The starting design was a 116-residue nanobody set against Cgi121, a subunit of the KEOPS complex, from an unclassified member of the Euryarchaeota. All structures and binding effects described here came from computation, and none was measured in a laboratory.

Target sequence: MEDQAAVKSHHIKAWRISIRKGEARRVMSEVVAKAAEDGAQVLVLRSDMVFGLDHLRAAYCHARDAIEGGRGASNSISMETLLYASGERQLGAAIKKMTVDDSTQEMVVAWLGESGLEPALGWTALSDSDPGPDVESLKKFGISEQELRTVAPGREAELILEKVAAVDVLKK

Starting nanobody: EVQLVESGGGQVETGGSLRLSCQASGSVSEIFEMAWFRQRPGKEREFVATIALELGIPTYGSSVKGRFTISRDNAKSTVYLQMNSLKPEDTAVYYCYAKTDDSESWGQGTQVTVSS

Here is the predicted structure of the unmutated complex.
Amino acid sequence: MEDQAAVKSHHIKAWRISIRKGEARRVMSEVVAKAAEDGAQVLVLRSDMVFGLDHLRAAYCHARDAIEGGRGASNSISMETLLYASGERQLGAAIKKMTVDDSTQEMVVAWLGESGLEPALGWTALSDSDPGPDVESLKKFGISEQELRTVAPGREAELILEKVAAVDVLKK
Amino acid sequence: EVQLVESGGGQVETGGSLRLSCQASGSVSEIFEMAWFRQRPGKEREFVATIALELGIPTYGSSVKGRFTISRDNAKSTVYLQMNSLKPEDTAVYYCYAKTDDSESWGQGTQVTVSS
Repeated sequence: MEDQAAVKSHHIKAWRISIRKGEARRVMSEVVAKAAEDGAQVLVLRSDMVFGLDHLRAAYCHARDAIEGGRGASNSISMETLLYASGERQLGAAIKKMTVDDSTQEMVVAWLGESGLEPALGWTALSDSDPGPDVESLKKFGISEQELRTVAPGREAELILEKVAAVDVLKK
Repeated sequence: EVQLVESGGGQVETGGSLRLSCQASGSVSEIFEMAWFRQRPGKEREFVATIALELGIPTYGSSVKGRFTISRDNAKSTVYLQMNSLKPEDTAVYYCYAKTDDSESWGQGTQVTVSS
């Protein structure tokens, strides 16, 4: 049976979820288990490290191409997408940067494909009309003050997409 | 450095089940992914299943999806491959694989033979 996610790379649905302190890992485990039951691929990320649906879409497209081309750092589309989304060159660093921990109070759940996951009450869908990223989150992601000065106001998200694309150069 | 030891291989009739285990030792805290590959007679080594150890996310090759299940222990040092509904074409040497940022490690392999 063919992998439906590889056919429809731009069908990413994602939600922001408020989490009580100390609960994020348990909620992540529940989401991952549900995805596994459905045969679907999922990412669970810190909310402050996700800069919109285009961030996730670009990461997924790069990851899919890398895996299909035999160049993936991981055999998992979810892990490879996490790598590109992080802008890091190594998976260990990417995991530390992007995944939830006990202090996490808001996270993003993304389905990588045409999964029919139904959000629970209180999940807020990410939208293409969402506001752009705030500067503090961009700096936490690793965008420098100098880099921020290279783009026009309102175009800061383009720096994230550049970091995603640069992962191919950095992966060695 | 990571060392891998597979067990659980053997002979089984078509339709049967087997469970493979792979125990990692050494620098196990640095492993982010463990996987199973197999080499069928006359074929190149092929991907079977992987699990992202910290995240718990499994991924399967298309030929085994729905029949095989990869899982891990709580210590994230042992992974299992539950193989159900086995077919003669599943006959292969099964290899455990572990990846860190700096290295890839392979087990010695364990033979699985599925008879008609």

Residues are numbered sequentially along each chain, without an antibody numbering scheme. The nanobody sat across a patch of target helices, a short strand and a loop. In CDR1, F32 lay against the target's M79, L91 and I95, while E33 hydrogen-bonded to S74 and N75 in the loop. CDR2 stretched from a salt bridge between its E54 and the target's R25, past the target's M79 and S78, to hydrogen bonds with Q41 on the strand. The framework's F47 covered the target's N75, and CDR3 reached the target's A73 and the stretch from Q90 to G92. Each mutant carried one swap in the nanobody and was compared with the running best, initially this design.

The first mutant, D to A at position 101 in CDR3, was predicted to bind more weakly than the running best. The aspartate had rested against the target's Q90 and hydrogen-bonded to the backbone of L91 and G92, whereas alanine only grazed Q90. Backbone amides near the start of a helix are good partners for a carboxylate, and a methyl group cannot accept their hydrogen bonds, which probably explained the loss. D101 was retained.

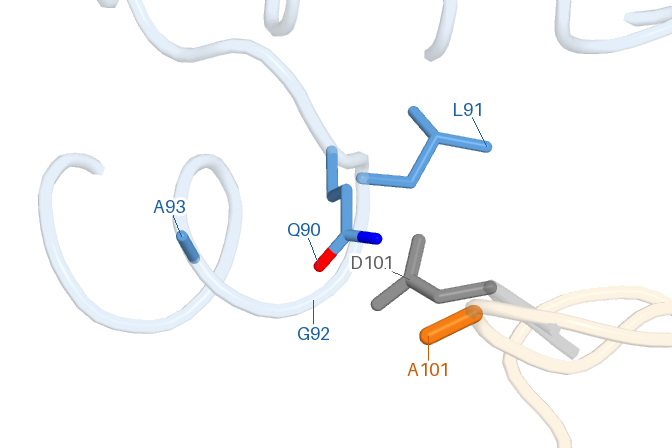
D to A at position 101 beside the target's Q90, L91, G92 and A93, with the old side chain in gray, the new one in orange and target residues in blue. Throughout, dashed lines are the polar contacts of just the one model drawn; only those that persist from model to model count as bonds in the text.

With P to T at position 58 in CDR2, the modelled nanobody held the target more tightly. Proline had touched the target's A36 and made a backbone hydrogen bond to Q41. Threonine kept the bond and gave up A36, so the contacts did not explain the gain, although freeing the backbone from the proline ring may have let the loop settle. This mutant became the running best.

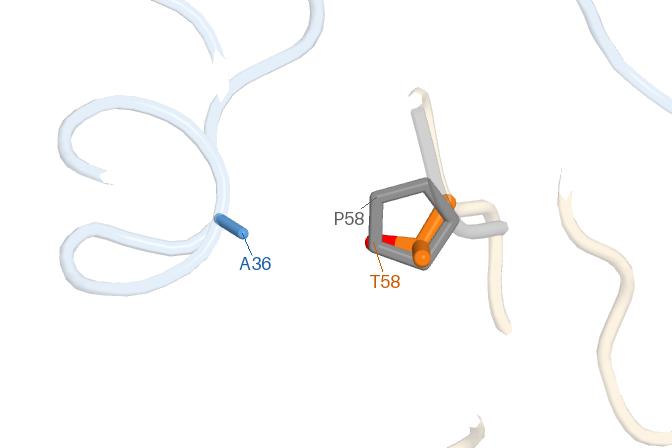
P to T at position 58, shown with the target's A36.

Swapping I to T at position 57, next door, was thought to leave the nanobody better able to bind. Isoleucine had leaned on the target's V32 and S78. Threonine kept both, added V42 and hydrogen-bonded to S78, suggesting that a branched side chain with both a methyl and a hydroxyl suited this partly polar site. Its neighbours adjusted too: the nanobody's E54 met I95, L55 traded M28 for S78 and L82, and T59 lost its hydrogen bond to Q41. The swap was carried forward.

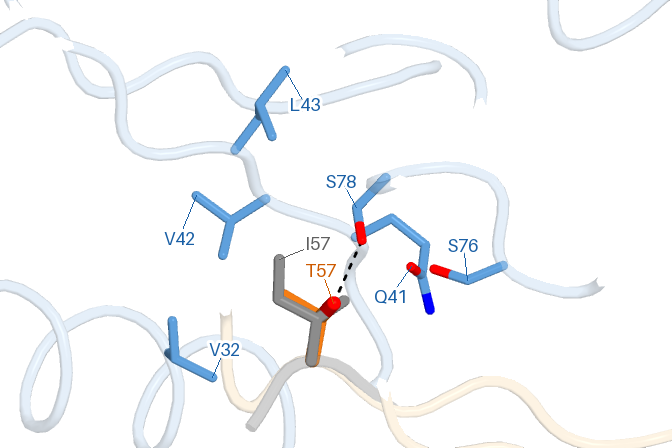
I to T at position 57 among the target's V32, Q41, V42, L43, S76 and S78.

The mutant with E to K at position 33 in CDR1 was expected to bind far less avidly. Glutamate had hydrogen-bonded to the target's S74 and to both the side chain and backbone of N75. With lysine, no reliable placement on the target emerged. The swap reversed the charge and replaced a hydrogen-bond acceptor with a donor, presumably undoing the fit to this loop. E33 stayed.

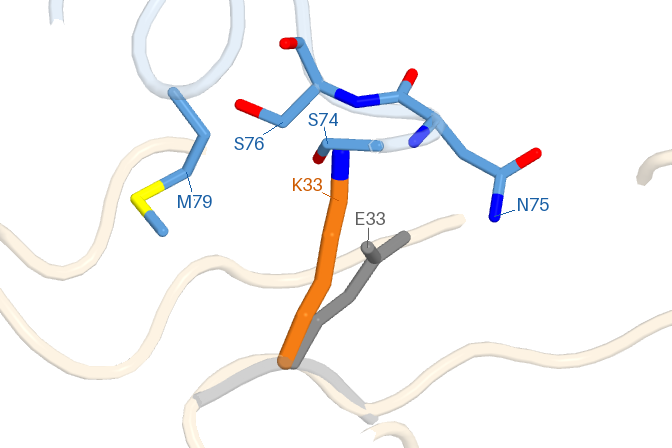
E to K at position 33, overlaid on the earlier design's pose, with the target's S74, N75, S76 and M79.

After the swap of F to L at position 32, the nanobody was predicted to bind tighter. The phenyl ring had contacted the target's M79, L91 and I95, while the smaller leucine lay against L91 and G92. Elsewhere, the nanobody's E33 drew against S74, its framework residue F37 reached N75, and T59 regained its hydrogen bond to Q41. Removing bulk while keeping a nonpolar side chain may have allowed the whole face to seat better. This mutant became the running best.

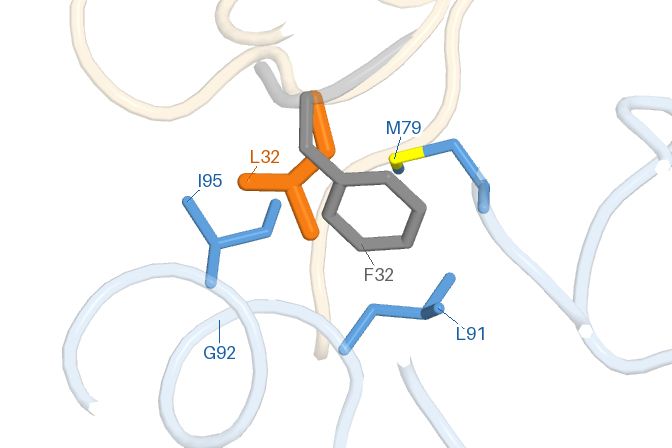
F to L at position 32 near the target's M79, L91, G92 and I95.

D to T at position 102 in CDR3 was tried, and computed binding held steady. The aspartate had only skimmed the target's Q90, and threonine found no lasting partner. Unlike its neighbour D101, this acid apparently contributed little. The running best was unchanged.

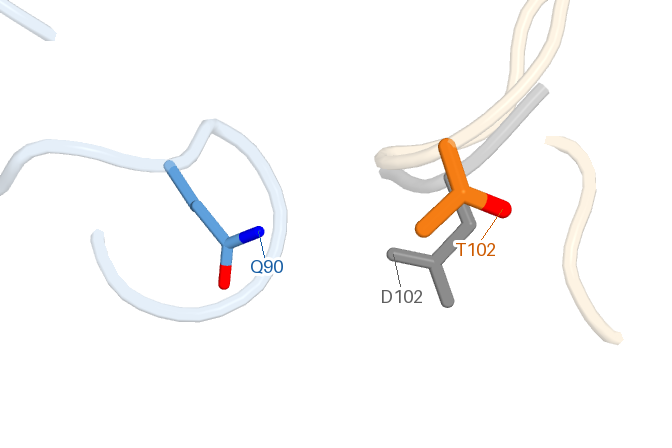
D to T at position 102, shown with the target's Q90.

The mutant with L to R at position 55 in CDR2 gave much weaker predicted binding. Leucine had nestled against the target's S78, M79 and L82, and the arginine version could not be placed with confidence. A long, charged side chain was probably hard to accommodate on this largely nonpolar helix surface. The swap was discarded.

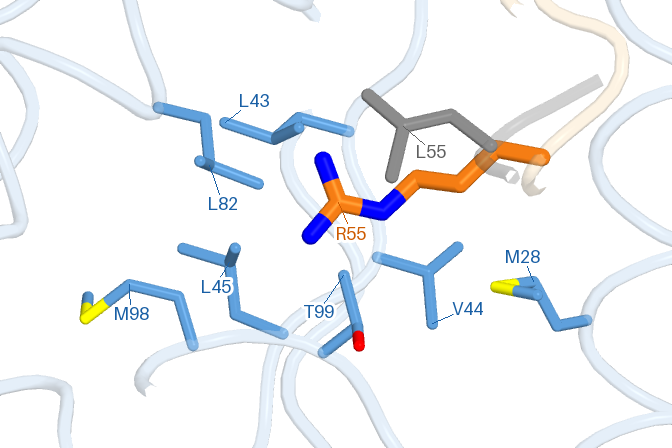
L to R at position 55, overlaid on the earlier design's pose, with target residues including M28, L43, L82 and M98.

With T to I at position 59 in CDR2, the modelled nanobody held the target far less tightly. Threonine had hydrogen-bonded to the target's Q41, and with isoleucine the binding arrangement became uncertain. Isoleucine shares threonine's branching but is larger and has no hydroxyl, so either crowding or the loss of polarity could have been responsible. T59 was kept.

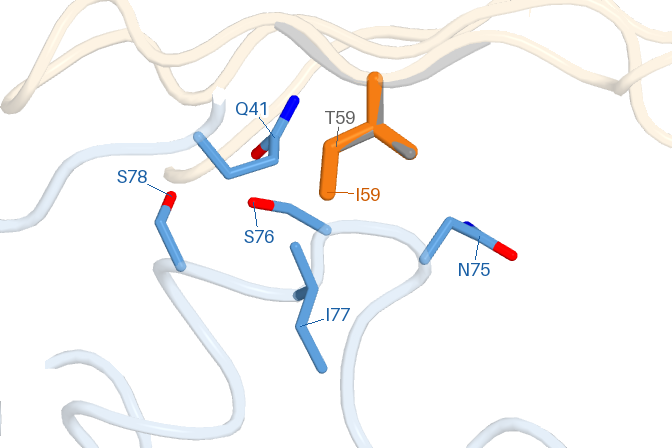
T to I at position 59, overlaid on the earlier design's pose, with the target's Q41, N75, S76, I77 and S78.

Swapping S to G at position 103 in CDR3 was thought to leave the nanobody just as able to bind. Neither residue made a persistent contact with the target. The nanobody's K99 lost its contact with the target's A73 at no evident cost, which suggested that this contact was peripheral. The running best stood.

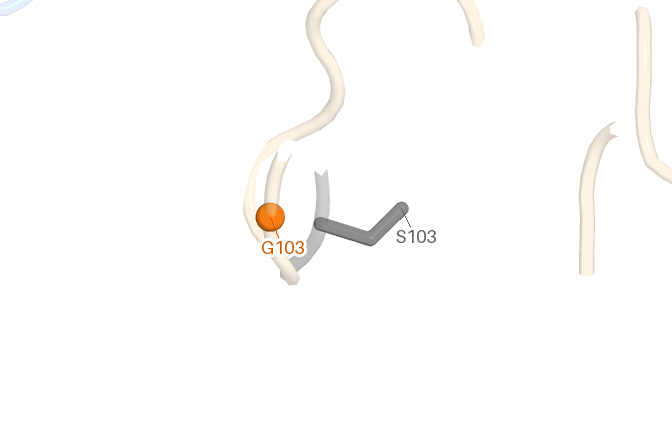
S to G at position 103, with no target residue near enough to be drawn.

The mutant with Y to A at position 97, at the base of CDR3, was expected to bind less avidly. Tyrosine had only brushed the target's N75, and alanine made no stable contact. The wider effects were more telling: the nanobody's E33 lost its packing against N75 and its hydrogen bond to that side chain, and F37 lost N75 too. A new hydrogen bond from K99 to the backbone of the target's A73 did not compensate. The ring probably supported the residues surrounding N75, and Y97 was retained.

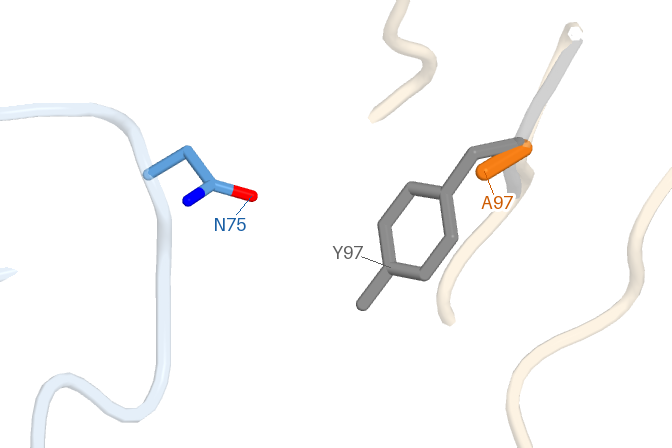
Y to A at position 97, shown with the target's N75.

After E to K at position 33 was repeated, now alongside L32, the nanobody was predicted to bind far more loosely. In this background the glutamate both hydrogen-bonded to and pressed against the target's S74 and N75. Lysine again yielded no dependable pose, so the loop's apparent preference for the acid held with either neighbour at position 32. E33 stayed.

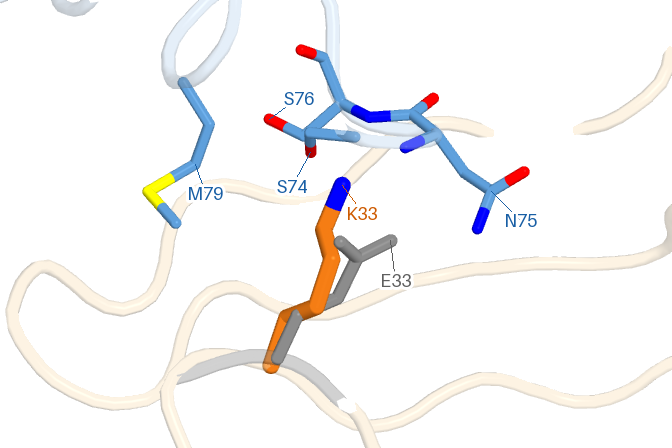
E to K at position 33, laid onto the earlier design's pose, beside the target's S74, N75, S76 and M79.

E to D at position 54 in CDR2 was tried, and computed binding dropped sharply. Glutamate had formed a salt bridge with the target's R25 while lying against I95, and the aspartate mutant had no well-defined position on the target. Because the charge was unchanged, reach was the likely issue: a chain shorter by one methylene may have been unable to serve both partners. The swap was discarded.

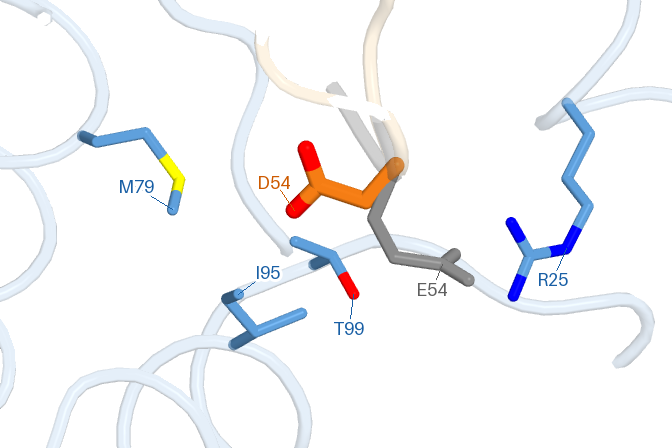
E to D at position 54, overlaid on the earlier design's pose, with the target's R25, M79, I95 and T99.

The mutant with L to F at position 55 gave much weaker predicted binding. Leucine's fit against the target's S78, M79 and L82 gave way to a complex that could not be modelled convincingly. Since phenylalanine is nonpolar, charge alone could not account for the sensitivity of this position. Taken with the arginine result, it suggested limited room. L55 remained.

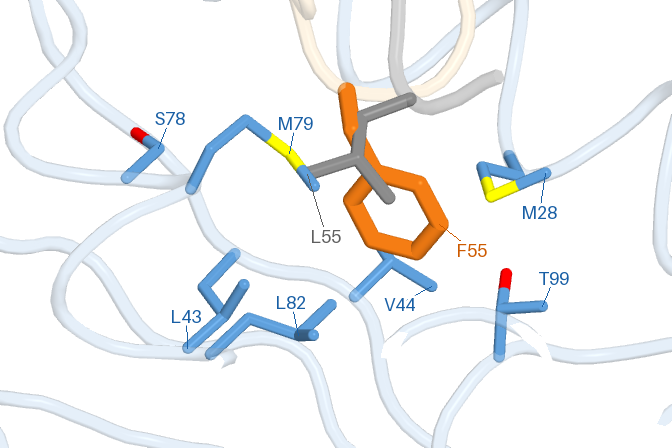
L to F at position 55 among target residues including M28, L43, S78, M79 and L82.

With T to A at position 59, the modelled nanobody held the target far less tightly. The hydrogen bond to the target's Q41 gave way to faint contacts with Q41 and S76, and the nanobody's L55 lost touch with S78. Both a smaller and a larger nonpolar residue had now fared poorly here, pointing to the hydroxyl. Yet an earlier improvement had come despite losing the Q41 bond, so threonine may also have helped to hold CDR2 in place. T59 was kept.

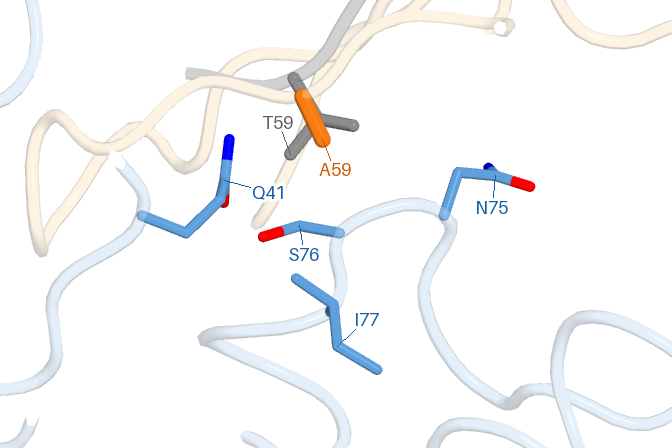
T to A at position 59 near the target's Q41, N75, S76 and I77.

Swapping L to I at position 55 was thought to leave the nanobody about as able to bind as the running best. Isoleucine met the same target residues as leucine: S78, M79 and L82. This supported the inference that the site suited an aliphatic side chain of this size, with some freedom in its branching. With no gain, the swap was not adopted.

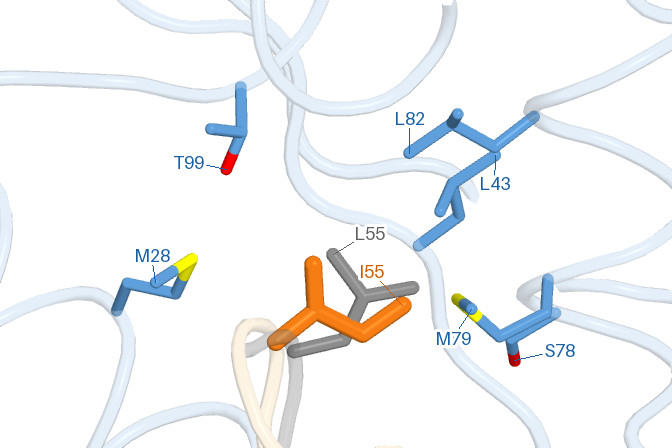
L to I at position 55 among target residues including M28, S78, M79 and L82.

The overall best design combined P to T at position 58, I to T at position 57 and F to L at position 32. It was predicted to bind far better than the starting design, and its interface was modelled with confidence.

Final nanobody: EVQLVESGGGQVETGGSLRLSCQASGSVSEILEMAWFRQRPGKEREFVATIALELGTTTYGSSVKGRFTISRDNAKSTVYLQMNSLKPEDTAVYYCYAKTDDSESWGQGTQVTVSS

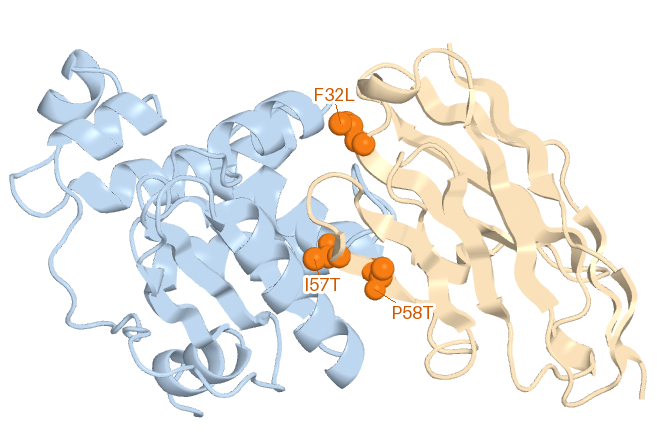
The final complex, with the target in pale blue, the nanobody in pale orange and the side chains that differ from the start as orange spheres.

The predictions favored a binder with well-placed polar anchors around modestly sized nonpolar contacts. The anchors were E33 at the target's S74 and N75, E54 reaching R25, T59 at Q41, and D101 at the backbone of L91 and G92. Between them, the models preferred leucine or isoleucine at position 55 against S78, M79 and L82, leucine over phenylalanine at 32, and threonine at 57 and 58. They also favored keeping the ring of Y97 beside the residues around the target's N75, while positions 102 and 103 tolerated the swaps tried. They disfavored reversing the charge at 33, shortening the acid at 54, placing a bulky or charged side chain at 55, and removing the hydrogen-bonding group at 59 or 101.